# Tuning a minibinder against a DUF222 protein

The target is a DUF222 domain-containing protein from Cellulomonas, possibly a single domain of it.

Target sequence: MAASVPVGTPDLRLVRTYLSDHLMGATGVISRVEWMTERYAGTSAAPVLERLRDELHQERRVLRGLAEHLDITLSPWKPTAAAVAERVGRLKPNGRAVSRSPLSLHLELEAIRSGVAGKRSLWATLEVWSGPLGLDAGRFVALRRQADAQVASVDALAERVRTVAFAPDEVVPDVTEDPSPV

Starting binder sequence: SDEDELRAYGRKLLENPEAFYGPYVSDEVREALLDAFRIAATGNQKKFMAAGKRAVEAIERFQAELDQ

Predicted structure:
């Protein structure tokens, strides 16, 4: 089991840029999941969205704490840019941003999945560089595995939505174990 | 630097701002976004963050109108 070996001493300027870019992405994903949690409250999607919201918030706190531990000042403007971009994204492309449609949920899940997969790469990269950065690799192994679980949860929900993505009715796929099938 | 990155970000968005926000935003939202992009192009982070908040607020007002 040969671990990936980082080359040389880490350039903290590059680490700062990398962490700041991911913080911007995390802010955008969090904003979208927050909005979706409100919009899909009481639906079969709600448990997945609520757990993801809570975990992403915790992970953003970890990321900020990491920057603080490394005495790195993160780019303060990038979270704002991400929030603006996320709000604009709610206004298109189907003109149904204010309604719950299967297509809207499907597209939103695709966007979240992409964001979580990118976050997995963040943890994997920090895992590789944990030694030179003076960080605990086990922390990032756990976070990488949490990202894998998050992707799996989003994929499972997306699979249920996929079969109704173009249906005319507002539908959210039910979870297994419906107590009263009709 | 942060200023240089922000300046580059603003300049890039000003090249084709409609690609960012599309055709279906109100005049208020469009003006708020363009204001934020112009400020980004100056590299002034504090002013950009304030302009970004104003843009978010404009978008939320516009969204609230659509919900009616």
């Amino acid at each position: 089991m040969a671990a990936s070996v980082p080359v040389g001493t880490p350039d903290l300027r590059l680490v700062r840029t990398y962490l700041s870019d991911h913080l911007m992405g995390a802010t955008g994903v969090i904003s979208r999941v927050e909005w979706m949690t409100e919009r899909y409250a009481g639906t079969s999607a709600a448990p997945v969205l609520e757990r993801l919201r809570d975990e992403l918030h915790q992970e953003r706190r970890v990321l900020r704490g990491l920057a603080e531990h490394l005495d790195i000042t993160l780019s303060p403007w990038k979270p704002t840019a991400a929030a603006v971009a996320e709000r604009v994204g709610r206004l298109k492309p189907n003109g149904r941003a204010v309604s719950r449609s299967p297509l809207s949920l499907h597209l939103e899940l695709e966007a979240i999945r992409s964001g979580v997969a990118g976050k997995r790469s963040l943890w994997a990269t920090l895992e590789v560089w944990s030694g030179p950065l003076g960080l605990d690799a086990g922390r990032f192994v756990a976070l990488r595995r949490q990202a894998d679980a998050q992707v799996a949860s989003v994929d499972a929900l997306a699979e249920r939505v996929r079969t109704v993505a173009f249906a005319p009715d507002e539908v959210v796929p039910d979870v297994t174990e419906d107590p009263s099938p009709v | 630097s942060d200023e240089d990155e922000l300046r580059a970000y603003g300049r890039k968005l000003l090249e084709n701002p409609e690609a960012f926000y599309g055709p279906y935003v109100s005049d208020e939202v469009r003006e708020a976004l363009l204001d934020a992009f112009r400020i980004a192009a100056t590299g002034n982070q504090k002013k950009f963050m304030a302009a970004g908040k104003r843009a978010v607020e404009a978008i939320e007002r516009f969204q609230a109108e659509l919900d009616q």

All structures and changes in binding described here were predicted, not measured.

## The binder's helices along the target's W77 to L91 stretch

The starting binder was the first baseline. The first variant changed E to S at position 5, A to M at 19 and F to Y at 20. E5 had formed a salt bridge with target K78, A19 had no steady contact, and F20 lay against target V84, A85 and V88. Predicted binding was essentially unchanged, so the baseline stayed. S5 hydrogen-bonded to target W77, M19 remained free, and Y20 only grazed V88, suggesting that the old contacts were dispensable here.

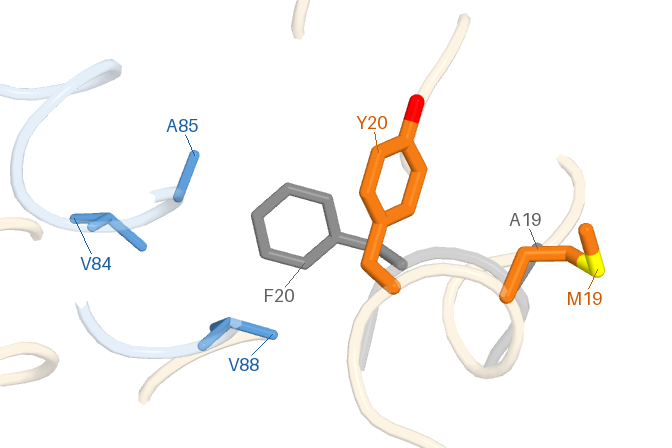
F to Y at position 20 and A to M at 19 near target V84, A85 and V88, with old side chains gray, new ones orange and target residues blue. Only one of the repeated predictions is pictured each time, with dashes for its possible hydrogen bonds; only those that persist from model to model count as bonds in the text.

Next came F to L at position 20 and F to Y at 48, where the ring rested on target W77, T80 and A81. The pair was predicted to be harmless but was not kept. L20 lost most of its packing, while Y48 preserved its partners, apparently finding room for a hydroxyl.

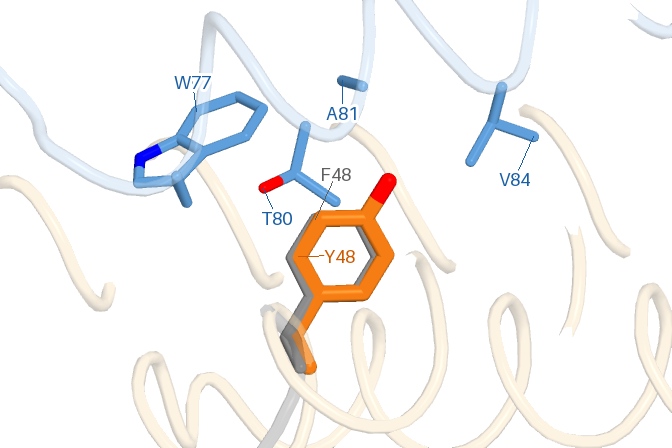
F to Y at position 48, with target W77, T80, A81 and V84.

The third variant combined D to E at position 4, V to F at 25 and V to A at 56. D4 made no steady contact, V25 brushed target L91, and V56 met target A83, V84 and R87. It ranked higher and became the baseline. F25 packed against target V88 and L91, and binder Q63 also reached L91. Since E4 stayed free and A56 kept only R87, the larger hydrophobic group at 25 was the likeliest contributor.

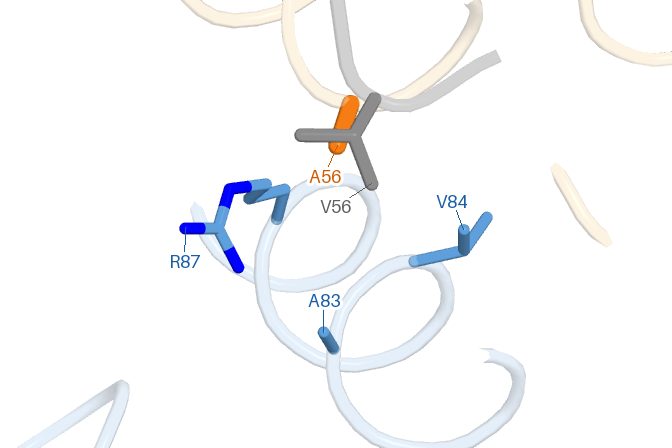
V to A at position 56, with target A83, V84 and R87.

## The target's loops on either side

Y to F at position 24 was tried with E to P at 60 and L to E at 66. Y24 had touched target G95, E60 paired with target R87, and L66 skimmed target A97. The modelled interface deteriorated, and the variant was dropped. F24 moved to target P93, E66 made only glancing contacts, and binder I59 took over from F62 on target L91. P60 lost the salt bridge and, lacking a backbone NH, may have disturbed helix 4.

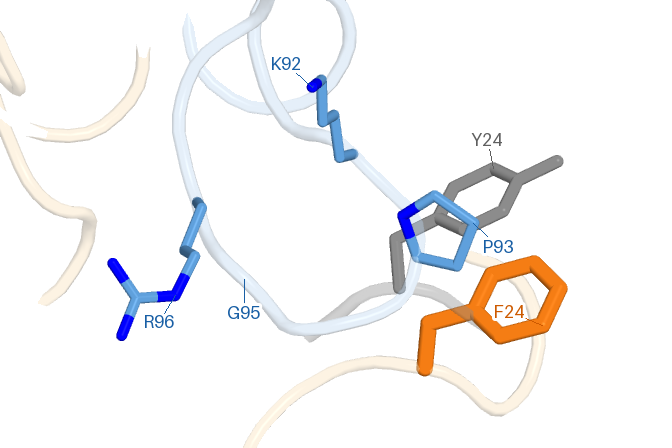
Y to F at position 24, with target K92, P93, G95 and R96.

Y to F at position 24 returned alongside D to E at 2. D2 had a salt bridge to target R16 and hydrogen bonds to target S75 and W77. The ranking held level, as did the baseline. E2 gave up R16 but added target P76, and F24 covered target P93 through G95. F24 therefore seemed an unlikely cause of the previous decline.

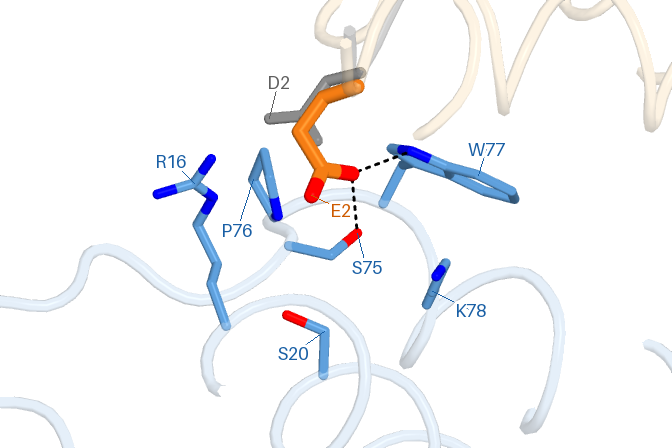
D to E at position 2, with target R16, S20 and S75 through K78.

Another variant changed that same D to Y at position 2, and Y to F at 9, whose ring lay on target W77 and A81. Predicted binding was stronger, and both replacements were carried forward. F9 kept the same partners, and binder F20 lost target V84. Y2 packed against target R16 and T73 through P76, hydrogen-bonding to the backbone of T73 and S75. This broader fit plausibly outweighed the lost salt bridge.

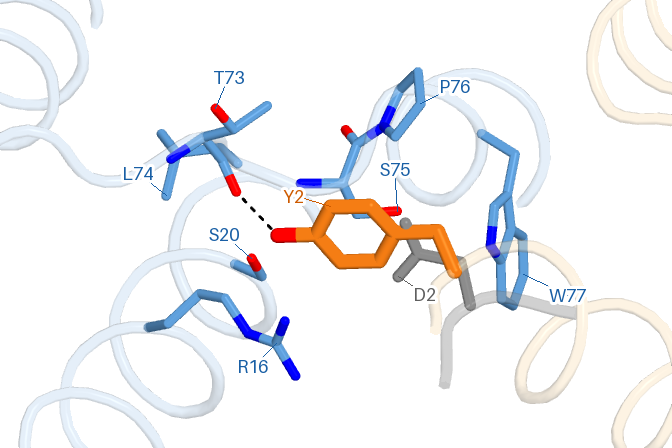
D to Y at position 2, with target R16, S20 and T73 through W77.

## Binder helix 4 and its neighbors

Three replacements followed: F to T at position 25, Q to N at 45 and Q to E at 63. F25 had covered target V88 and L91, Q45 target P76 and W77, and Q63 target R90 and L91. The variant ranked far lower and was discarded. The binder shifted, T25 scarcely reached L91, and both N45 and binder M49 lost W77. E63 formed a salt bridge with R90, which apparently could not repay the lost packing.

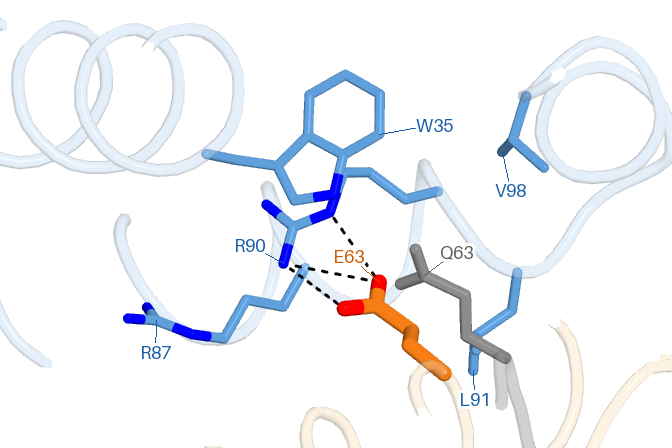
Q to E at position 63, with target W35, R87, R90, L91 and V98.

E to H at position 5 accompanied M to F at 49. In this baseline, E5 only brushed target W77 and K78, while M49 packed on target P76 and W77. Predicted binding was much weaker, so neither was kept. H5 remained peripheral, F49 retained both partners, and binder Y24 lost target N94. These modest differences do not explain so large a drop.

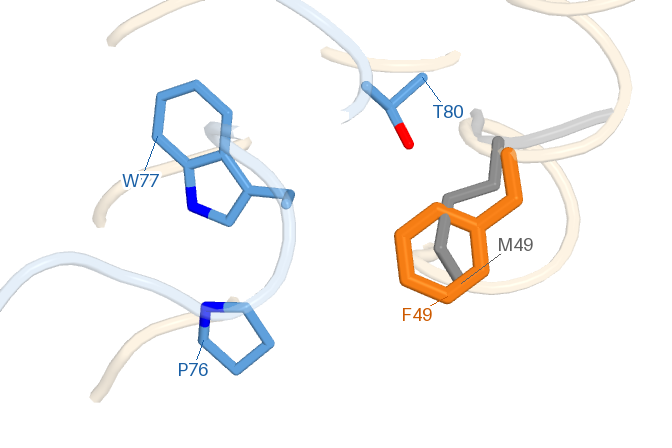
M to F at position 49, with target P76, W77 and T80 and the old binder laid onto the new pose.

The next variant made F to H at position 9, E to D at 60 and Q to S at 63. The old residues contacted target W77 and A81, target R87, and target R90 and L91, respectively. It ranked far lower and was set aside. The binder could not be placed reliably, leaving no new contacts to interpret.

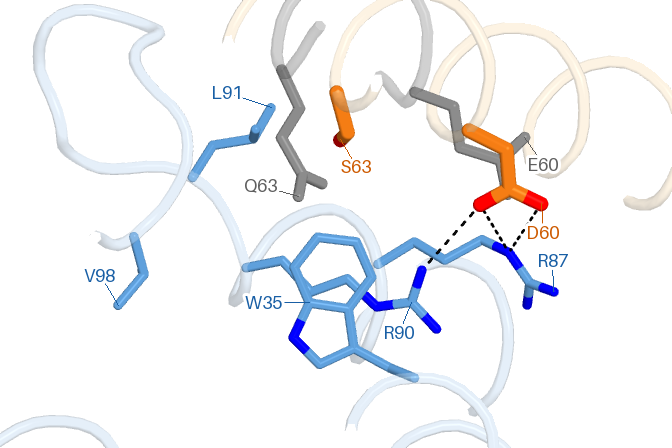
Q to S at position 63 and E to D at 60, with target W35, R87, R90, L91 and V98.

At the same sites facing target R87, R90 and L91, E to D at position 60 was then paired with Q to M at 63. The modelled interface improved, giving a new baseline. D60 formed salt bridges with both arginines, and M63 packed on R90, L91 and target A97. Binder Y24 gained a hydrogen bond to the target P93 backbone, though binder L33 left target V88. An acid beside a flexible hydrophobic side chain probably suited this mixed surface, but neither replacement was tested alone.

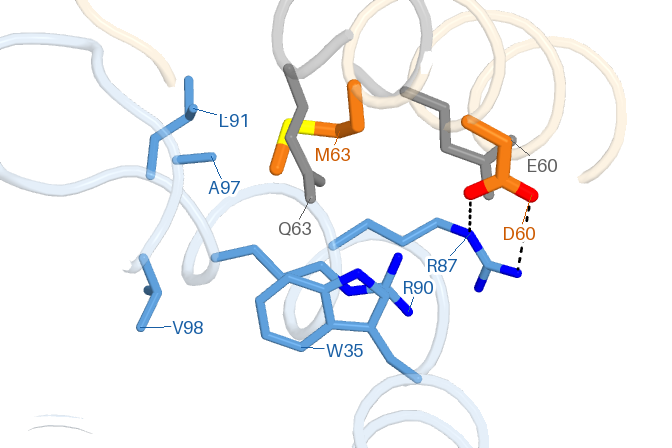
Q to M at position 63 and E to D at 60, with target W35, R87, R90, L91, A97 and V98.

Y to W at position 21 and F to R at 62 altered residues that grazed target V88 and packed on target L91, respectively. Together they were predicted to be very harmful and were rejected. W21 had no steady contact, R62 hardly touched L91, and binder Y2 and Y24 lost hydrogen bonds to target S20 and P93. Arginine may have been a poor fit beside a leucine and near the target's own arginines.

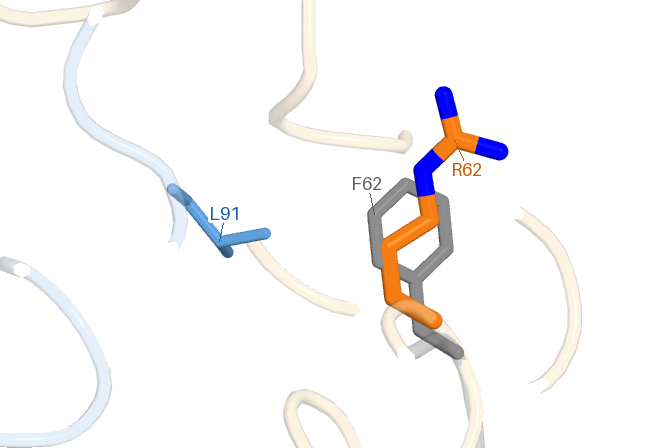
F to R at position 62, with target L91.

## Around the target's P76 and W77

A to E at position 19, still without a steady contact, was combined with Q to L at 45, which faced target P76 and W77. Predicted binding hardly moved, and the baseline stood. E19 stayed free and L45 kept both partners, although binder E5 lost its salt bridge to target K78. Position 45 seemed to accept polar or nonpolar side chains with enough reach.

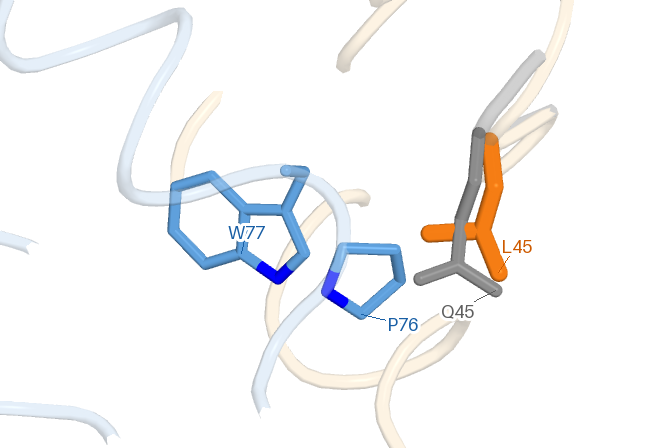
Q to L at position 45, with target P76 and W77.

Three acids were then introduced: Y to D at position 2, E to D at 5 and M to E at 49. Y2 had spread along target T73 to P76, E5 paired with target K78, and M49 covered target P76 and W77. This variant ranked lower and was not retained. D2 regained the salt bridge to target R16 but lost most loop contacts, D5 lost K78, and E49 left W77. Charge was probably a poor substitute for packing here.

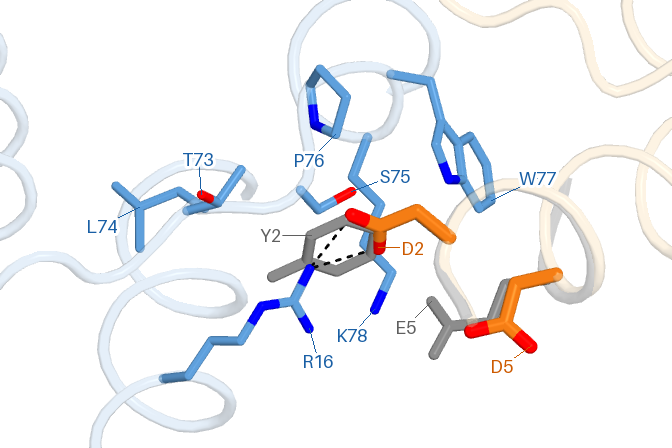
Y to D at position 2 and E to D at 5, with target R16 and T73 through K78.

Y to E at position 21, F to I at 25 and F to Y at 48 came together. Y21 had brushed target V88, F25 covered V88 and target L91, and F48 lay on target W77, T80 and A81. The modelled interface deteriorated sharply, so the baseline remained. The binder shifted, E21 made no steady contact, I25 lost V88, and Y48 lost A81. Because Y48 had been tolerated earlier, the lost rings at 21 and 25 were the stronger suspects.

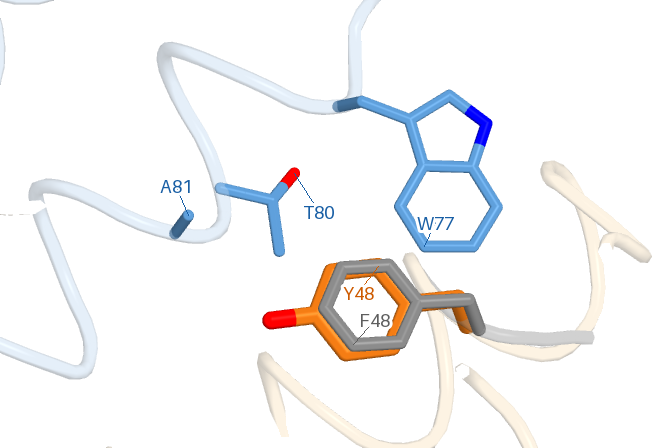
F to Y at position 48, with target W77, T80 and A81.

F to Q at position 9 and D to E at 67 replaced a ring on target W77 and A81 and an acid paired with target R39. The variant ranked about level and was not adopted. Q9 had no steady contact, and E67 only grazed target W35, suggesting that neither old interaction was essential.

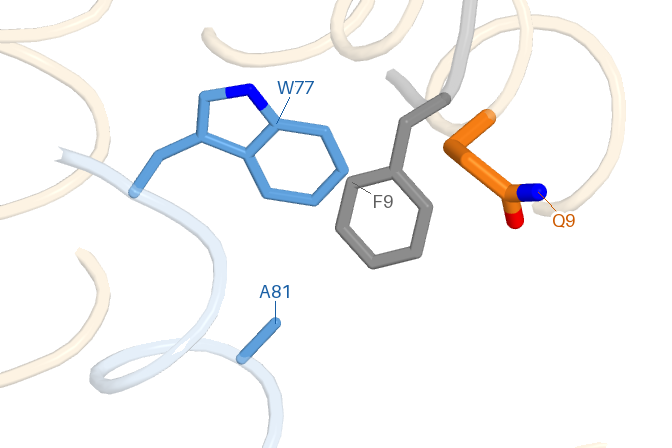
F to Q at position 9, with target W77 and A81.

## The whole interface

The best design was the baseline carrying Y2, E4, F9, F25, A56, D60 and M63. It ranked far higher than the start, with a confidently predicted interface.

Final binder sequence: SYEEELRAFGRKLLENPEAFYGPYFSDEVREALLDAFRIAATGNQKKFMAAGKRAAEAIDRFMAELDQ

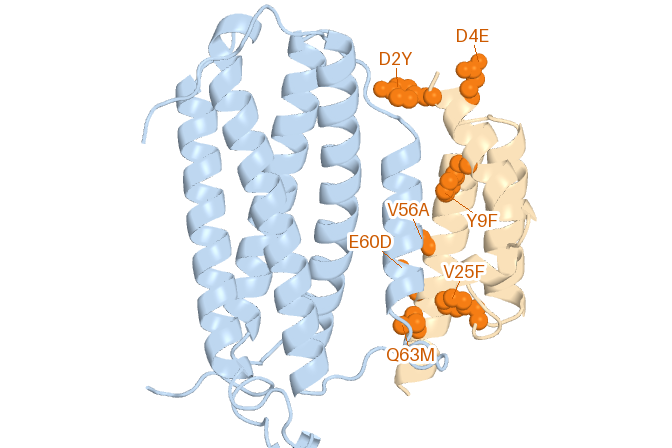
The final complex, with the target pale blue, the binder pale orange and side chains that differ from the start as orange spheres.

The predictions favor a binder that covers both ends of this site. At one end, they favor tyrosine at position 2 along the target's T73 to P76 loop, with an aromatic ring at 48 and uncharged side chains such as Q45 and M49 around target W77. At the other, they favor F25, F62 and M63 around target V88 and L91, and aspartate at 60 facing target R87 and R90. Binder positions 9, 19, 20 and 67 appeared more forgiving.

They disfavor shrinking F25, replacing Y21 or M49, putting proline at 60, and exchanging packing for charge at 2 or 62. Replacements always came in groups, so each single-position preference remains an inference.